# A minibinder against the Clostridium flagellar assembly factor FliW

The starting design was an 80-residue minibinder with three strands and two helices, set against FliW.

Target sequence: MMTAEEKDKNVITFNNGLPGFESLKTFVLEDIEGSEPFKNLKSTEDENIGFVTIVPFDFKVDYEVKLTEAVINSLKIEAPEDVLILNTVTLNSDAKKITTNLKAPIIINSKNNLGYQMILDRENYSIKHPLIKE

Starting binder: QSVSAEVIVTRRPDGSIFLRLLLSYLTDDGKPVFITQQLVLEEDEEEAEEELEEDGEDLVEYIEENGVESSFALMARAIQ

Here is the predicted structure of the unmutated complex.
């Protein structure tokens, strides 16, 4: 059971919401059924909305996200260690078809819990990148 | 366990298409959980919608057969 104080510490604020969910501003990261590496980015405002996420560098070590000055300024990022990057996962019954969206990383400043979802302009980054290499 | 999936198509004014799969289930202690999977498409693709609907039905069947906790543990283990 999380205390009220622990919930406040873990709340992530997206001042502009997420693409497709612009009215939802606050989220928390929660474990999914105790299954690492999955985390649920769950809305605090609509209990029906949550996104499975992973840290993309654990599955693609050369993944590159160039933060724009606008993103750096809006999230008040002061150093590289402030940055946590999460990508959404599309689940599938066939593990070889489980994918992550490399084109739309979620950027979180871990010091102040401000977040923003970028849309990258990289043609080689897929919205359906397999997590299992074959 | 009771698991369901629903596919929702939303067309945005900027021309993009949000293709969503809403997965819902109950935990062992009866708490509802909802997970939204979303793909952004540049144009209308009926085949992509059909594929996501079939994938959602297969995922529900998988979770119903294996149980929620086991299914997520199996998927998590497989991608590591």

Binder strand 3 lay along the target's sheet, with binder T36 making a backbone hydrogen bond to target G50. Binder R12, F18 and R20 met the target loop from P19 to E22. On helix 2, binder F72, M75, A76 and I79 covered a largely hydrophobic patch that included target F38, L91 and I98. All structures and binding effects here are model predictions, and experiments might show otherwise.

Each mutant was compared with the best design up to that point, the incumbent. Mutations always refer to the binder.

## 1. Q1→M/L22→Q/V68→P/I79→L

This mutant ranked worse than the starting design and could not be placed reliably on the target. Of the replaced residues, only I79 had been deeply engaged, against target P37, F38, F59, I98, L131 and I132. Binder L22 had grazed target N48, while Q1 and V68 had no lasting contacts. A proline in helix 2 may have disturbed the fold, but no single mutation could be blamed.

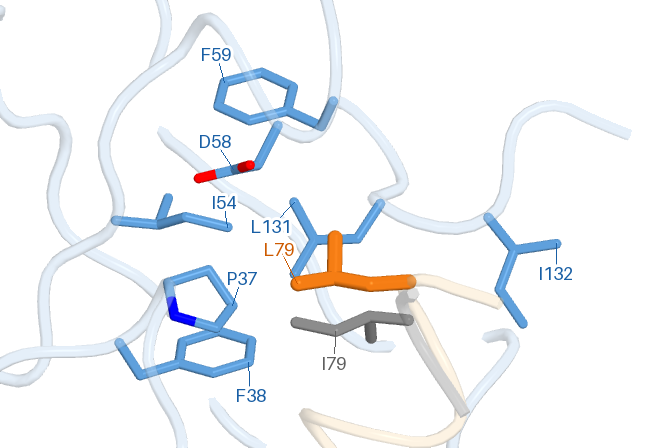
I79→L near target P37, F38 and F59, with the old side chain gray, the new one orange and target residues blue. Only one of the repeated predictions is pictured each time, with dashes for its possible hydrogen bonds; the text goes by what most predictions agree on, which may be fewer bonds.

## 2. F34→R/L41→I/E69→R/I79→M

Predicted binding was essentially unchanged, and the starting design stayed. On strand 3, binder R34 kept the phenylalanine's contacts with target E47 and N48 and added a hydrogen bond to N48. Binder R69 leaned on target E33, while I41 lost a faint contact with target I127. Binder M79 retained target P37, F38 and L131 and reached I54, but left F59, I98 and I132. Gains and losses may have cancelled.

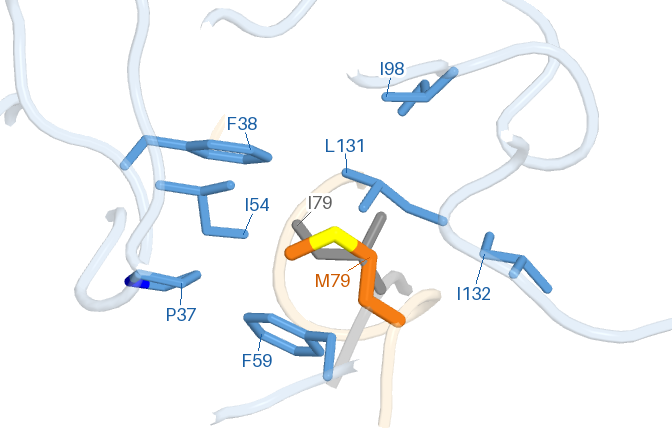
I79→M among target P37, F38, I54 and L131.

## 3. Y25→F/E69→L/A78→P/I79→T

The predicted loss was large, and no dependable pose emerged. Binder Y25, E69 and A78 had only brushed the target, whereas I79 had filled the hydrophobic patch around target F38. Threonine is smaller and more polar, and a proline just before it would tend to break helix 2. Either could have contributed.

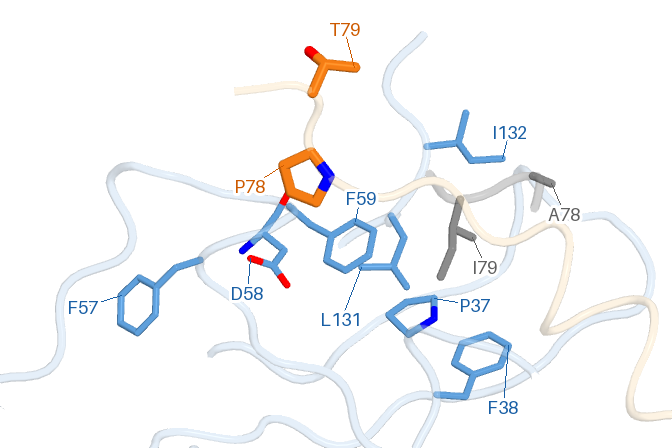
I79→T/A78→P laid onto the earlier pose, near target P37, F38 and F59.

## 4. Q80→L

This single mutation was inferior by the score and left the pose uncertain. At the binder's C-terminus, Q80 had rested on target P37 and hydrogen-bonded to the backbone of target E36. A leucine side chain cannot form such a bond, which suggested that a polar residue helped anchor this end.

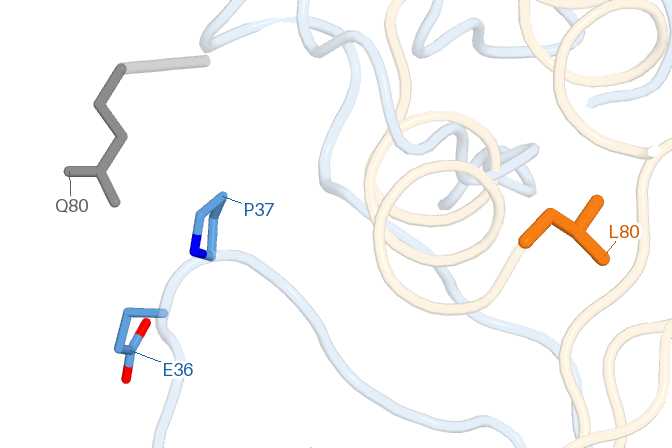
Q80→L laid onto the earlier pose, beside target E36 and P37.

## 5. R20→N

The mutant was predicted to bind far more tightly and became the incumbent. On strand 2, binder R20 had hydrogen-bonded to the backbone of target G20. The shorter N20 bonded to the backbone of target P19 instead, still lying against target F21.

The pose shifted too. Binder T10 gained a hydrogen bond to target G20, and binder F18 traded G20 for target A104, while binder F34 and I35 lost contacts with target N48 and V52, respectively. A compact amide probably let the binder's sheet settle against this loop more comfortably than a long, charged arginine had.

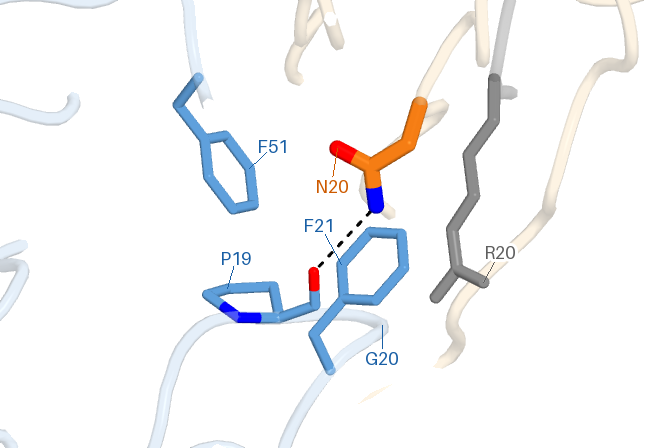
R20→N beside target P19, G20, F21 and F51.

## 6. V40→L

Predicted binding was sharply reduced, so the incumbent held. On strand 3, binder V40 had only just reached target I127, whereas L40 pressed against target A104 and I119. Binder T36 regained its backbone bond to target G50, but the hydrogen bonds from binder N20 and T10 vanished, as did the contact between binder F18 and target A104. In this background, the larger side chain seemed to fit at the expense of the newly formed loop contacts.

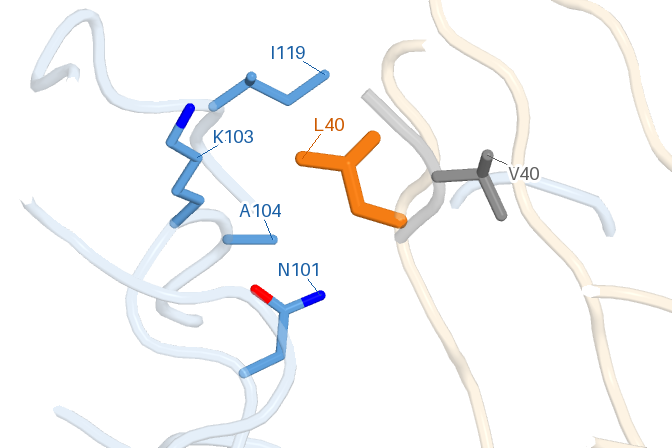
V40→L near target A104 and I119, with the old binder laid onto the new pose.

## 7. F34→I/T36→V/V40→L/A48→E

This combination ranked better and took over as the incumbent. Binder F34 had lain against target N40 and V52, whereas I34 touched target I49 and made backbone hydrogen bonds with target N48 and G50. Binder T36 had faced target V89, T90 and L91, whereas V36 nestled against target F21, G50 and F51, pairing its backbone with G50 and V52. Isoleucine and valine both favor strands, and strand 3 appeared to have settled into a different register.

Binder L40 now met target I119 and I127, so its effect seemed to depend on the surrounding sequence. Binder E48, on helix 1, made no persistent contact. Elsewhere, binder R12 regained a salt bridge with target E22, and binder T10 lost its hydrogen bond. The predicted gain belonged to the set as a whole.

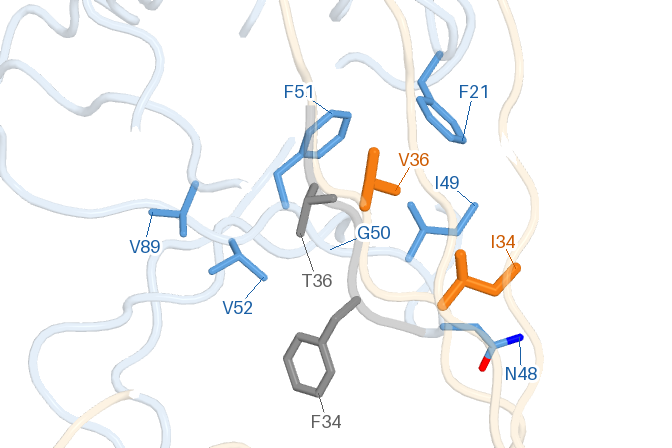
T36→V/F34→I along target N48, I49, G50, F51 and V52.

## 8. R12→Q

The ranking hardly moved, and the incumbent kept its arginine. On strand 1, binder Q12 preserved the contact with target P19 but gave up the salt bridge with target E22. That charge pair apparently added little, as is common for salt bridges exposed to water.

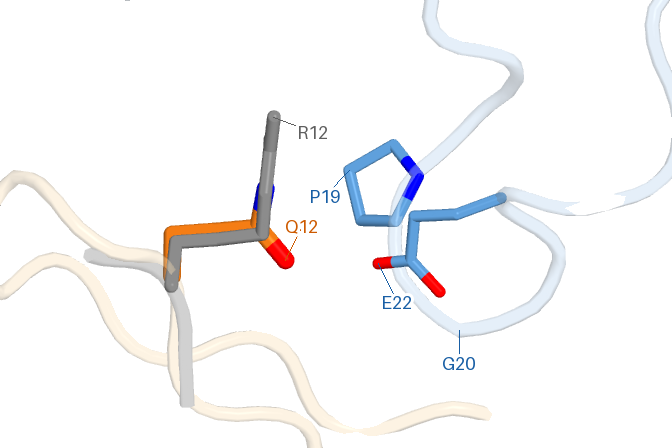
R12→Q beside target P19, G20 and E22.

## 9. L22→A/L39→V/M75→D/A76→Y

These mutations ranked far worse, with no trustworthy pose. All four sites had been in contact: binder L22 with target F21, L39 with target I127 and K128, M75 with target F38, L91 and I98, and A76 with target S35 and F38. Aspartate would put a charge into a hydrophobic patch, tyrosine would add bulk where alanine had fitted, and the other two mutations trimmed packing side chains. Their effects could not be separated.

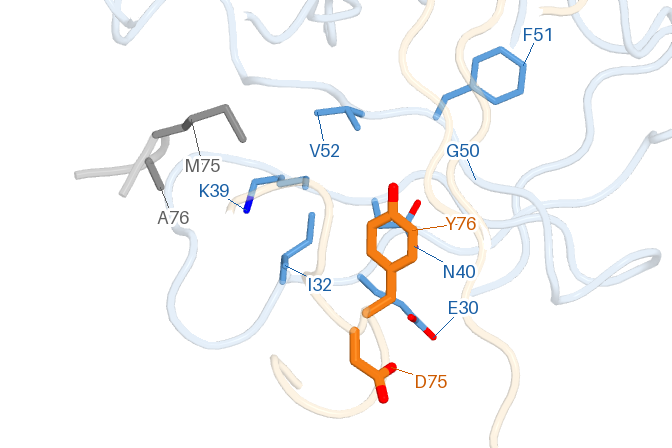
A76→Y/M75→D laid onto the earlier pose, with target I32, N40, F51 and V52 among the residues drawn.

## 10. R12→H

Histidine brought a large predicted loss. Like glutamine, it kept target P19 and lost the salt bridge with target E22, so the missing charge pair alone could not explain the result. This time binder N20 also lost its hydrogen bond to target P19, and binder Q38 came away from target F51. The rigid ring may have fitted the loop less well than a flexible side chain.

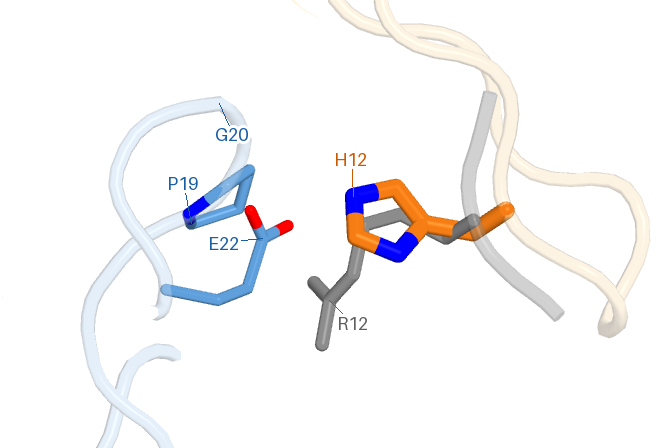
R12→H beside target P19, G20 and E22.

## 11. I34→V/V36→A/Q38→M/A76→V

The mutant was predicted to bind much more weakly. Binder V34 and A36 no longer paired with the target's backbone, and A36 touched target T90 instead of F21 and F51. Binder Q38 had lain against target F51 and hydrogen-bonded with target T88 and Q117, whereas M38 met only target K128. Binder V76 kept the alanine's contacts and added target E36. The likeliest reading was that strand 3 had slipped out of register after losing both bulk and a polar anchor.

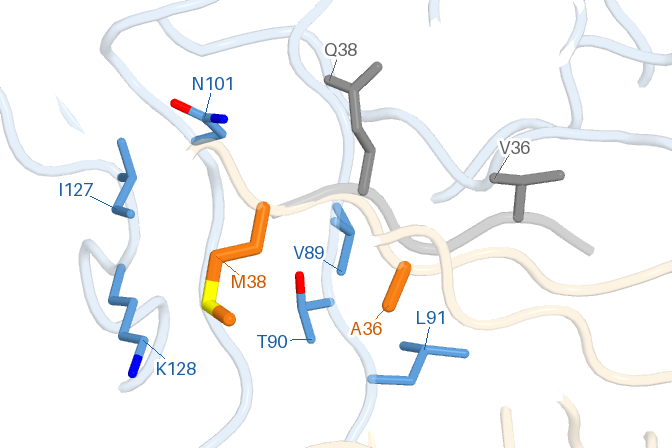
Q38→M/V36→A near target T90 and K128, with the old binder laid onto the new pose.

## 12. D14→I/P32→S/V36→M/Q37→N

By the score, this mutant was markedly inferior. Binder M36 still touched target F21 and F51 but lost the backbone bonds to target G50 and V52. Binder N37 hydrogen-bonded to target T90 and no longer reached L91, which Q37 had both touched and bonded to. Binder S32 exchanged packing on target N48 for a backbone bond to target E47. In a binder loop, I14 gained target P19 and G20 as binder T10 lost them. The new contacts presumably could not make up for the weakened strand pairing.

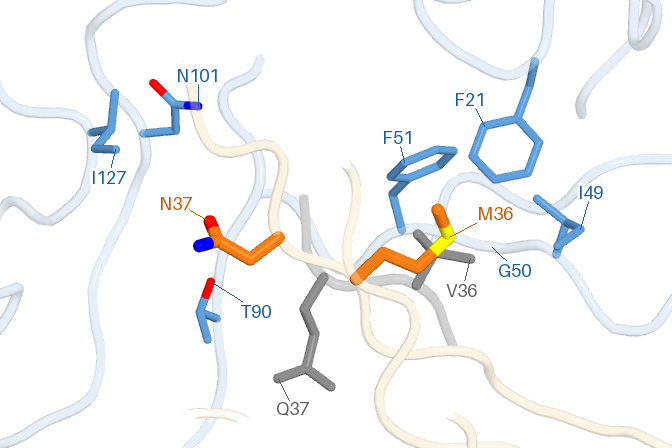
V36→M/Q37→N near target F21, G50, F51 and T90.

## 13. P32→S

Tested alone, this mutation ranked worse. Binder P32 had rested on target N48 near the start of strand 3, and serine made only a glancing contact. Binder R12 also lost its salt bridge, and binder Q38 its contact with target F51. Proline's rigid ring may have helped position the whole strand.

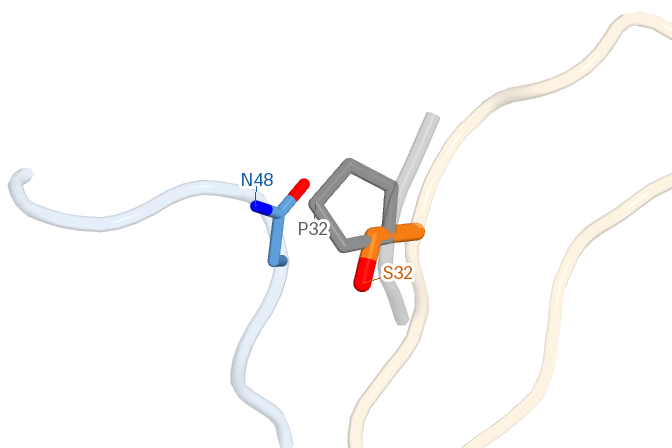
P32→S beside target N48.

## 14. I79→V

Predicted binding stayed about level, and the incumbent retained isoleucine. Binder V79 kept target P37, F38, F59, I98 and L131 and added I132, although binder M75 lost contact with target F38. The patch seemed to tolerate a slightly smaller hydrophobic side chain.

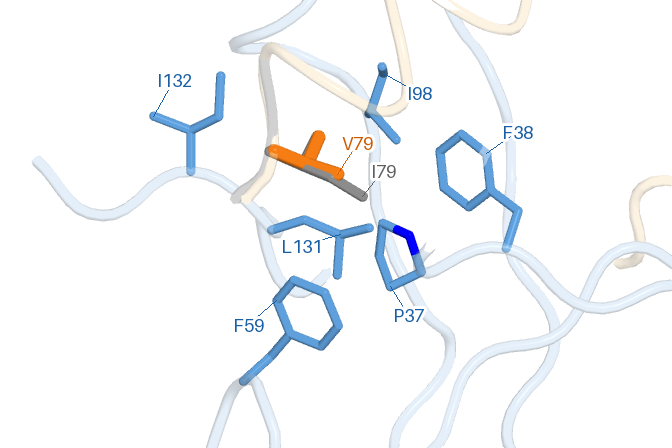
I79→V among target P37, F38, F59, I98, L131 and I132.

## 15. L22→R/V36→M/Q37→L/E42→V

A large predicted loss followed. Binder R22 left target F21, and M36 was barely in contact with target G50 and V52, its backbone bonds gone. Binder L37 lost target T90 and L91. In the loop after strand 3, V42 gave up the salt bridge that E42 had made with target K103. Binder N20 lost its bond to target P19 as well. With so much disturbed at once, the cause could not be narrowed to one site.

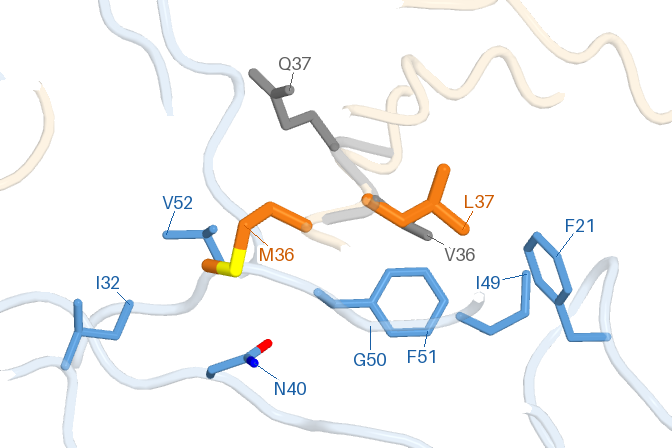
V36→M/Q37→L near target G50, F51 and V52, with the old binder laid onto the new pose.

## 16. D28→R/I35→L/Q37→M/F72→L

Predicted binding improved, and this mutant became the incumbent. Binder M37 gave up the hydrogen bond to target L91 but spread across target V89, T90 and L91, a surface suited to a flexible hydrophobic side chain. Binder L35 kept the contact with target V52, and R28, like the aspartate before it, made no lasting one. Binder L72 only skimmed target L91, where F72 had packed, and binder K31 came near the like-charged target K42. M37 was a plausible contributor, but it was never tested alone.

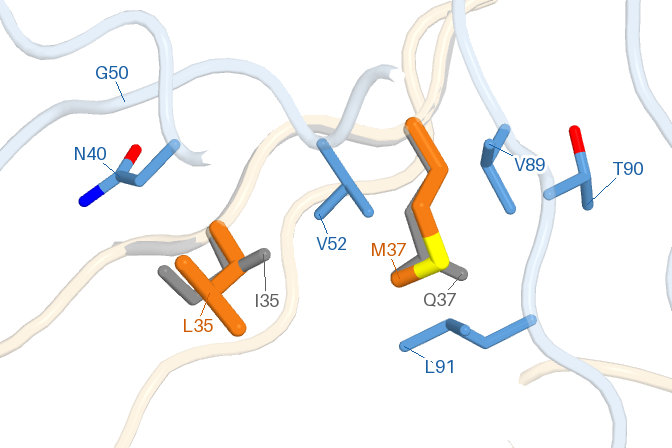
Q37→M/I35→L near target V52, V89, T90 and L91.

## The resulting design and what FliW asks of a binder

The design from mutant 16 was the best overall. It ranked far better than the start and had a confidently predicted interface. It carried R20→N, F34→I/T36→V/V40→L/A48→E and D28→R/I35→L/Q37→M/F72→L. In this complex, binder E48 and E51 also formed salt bridges with target K128.

Final binder: QSVSAEVIVTRRPDGSIFLNLLLSYLTRDGKPVILVMQLLLEEDEEEEEEELEEDGEDLVEYIEENGVESSLALMARAIQ

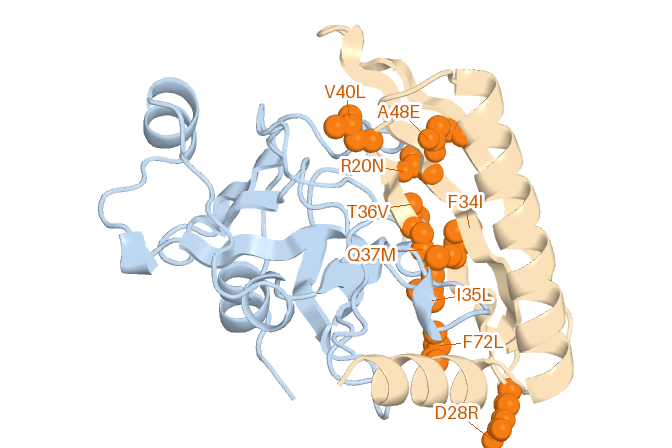
The whole final complex, with the target pale blue, the binder pale orange and side chains that differ from the start as orange spheres.

The predictions favored a strand paired with target N48, G50 and V52, with binder P32 leading into the branched hydrophobic residues I34 and V36. Further along, the best design placed binder M37 against target V89 to L91, a polar Q38 against target T88 and Q117, and an acidic E42 against target K103. Binder L40 was favored only alongside other mutations. At the target's P19 loop, the clearest single predicted gain came from a short amide at binder position 20, while position 12 accepted arginine or glutamine. Around target F38, the favored arrangement was hydrophobic residues at binder positions 75 and 79, a small one at 76 and a polar Q80.

The predictions argued against histidine at binder position 12, serine at 32 and leucine at 80. Less certainly, since these came only in combinations, they also disfavored alanine or methionine at 36, proline in helix 2, and polar or charged residues facing the hydrophobic patch.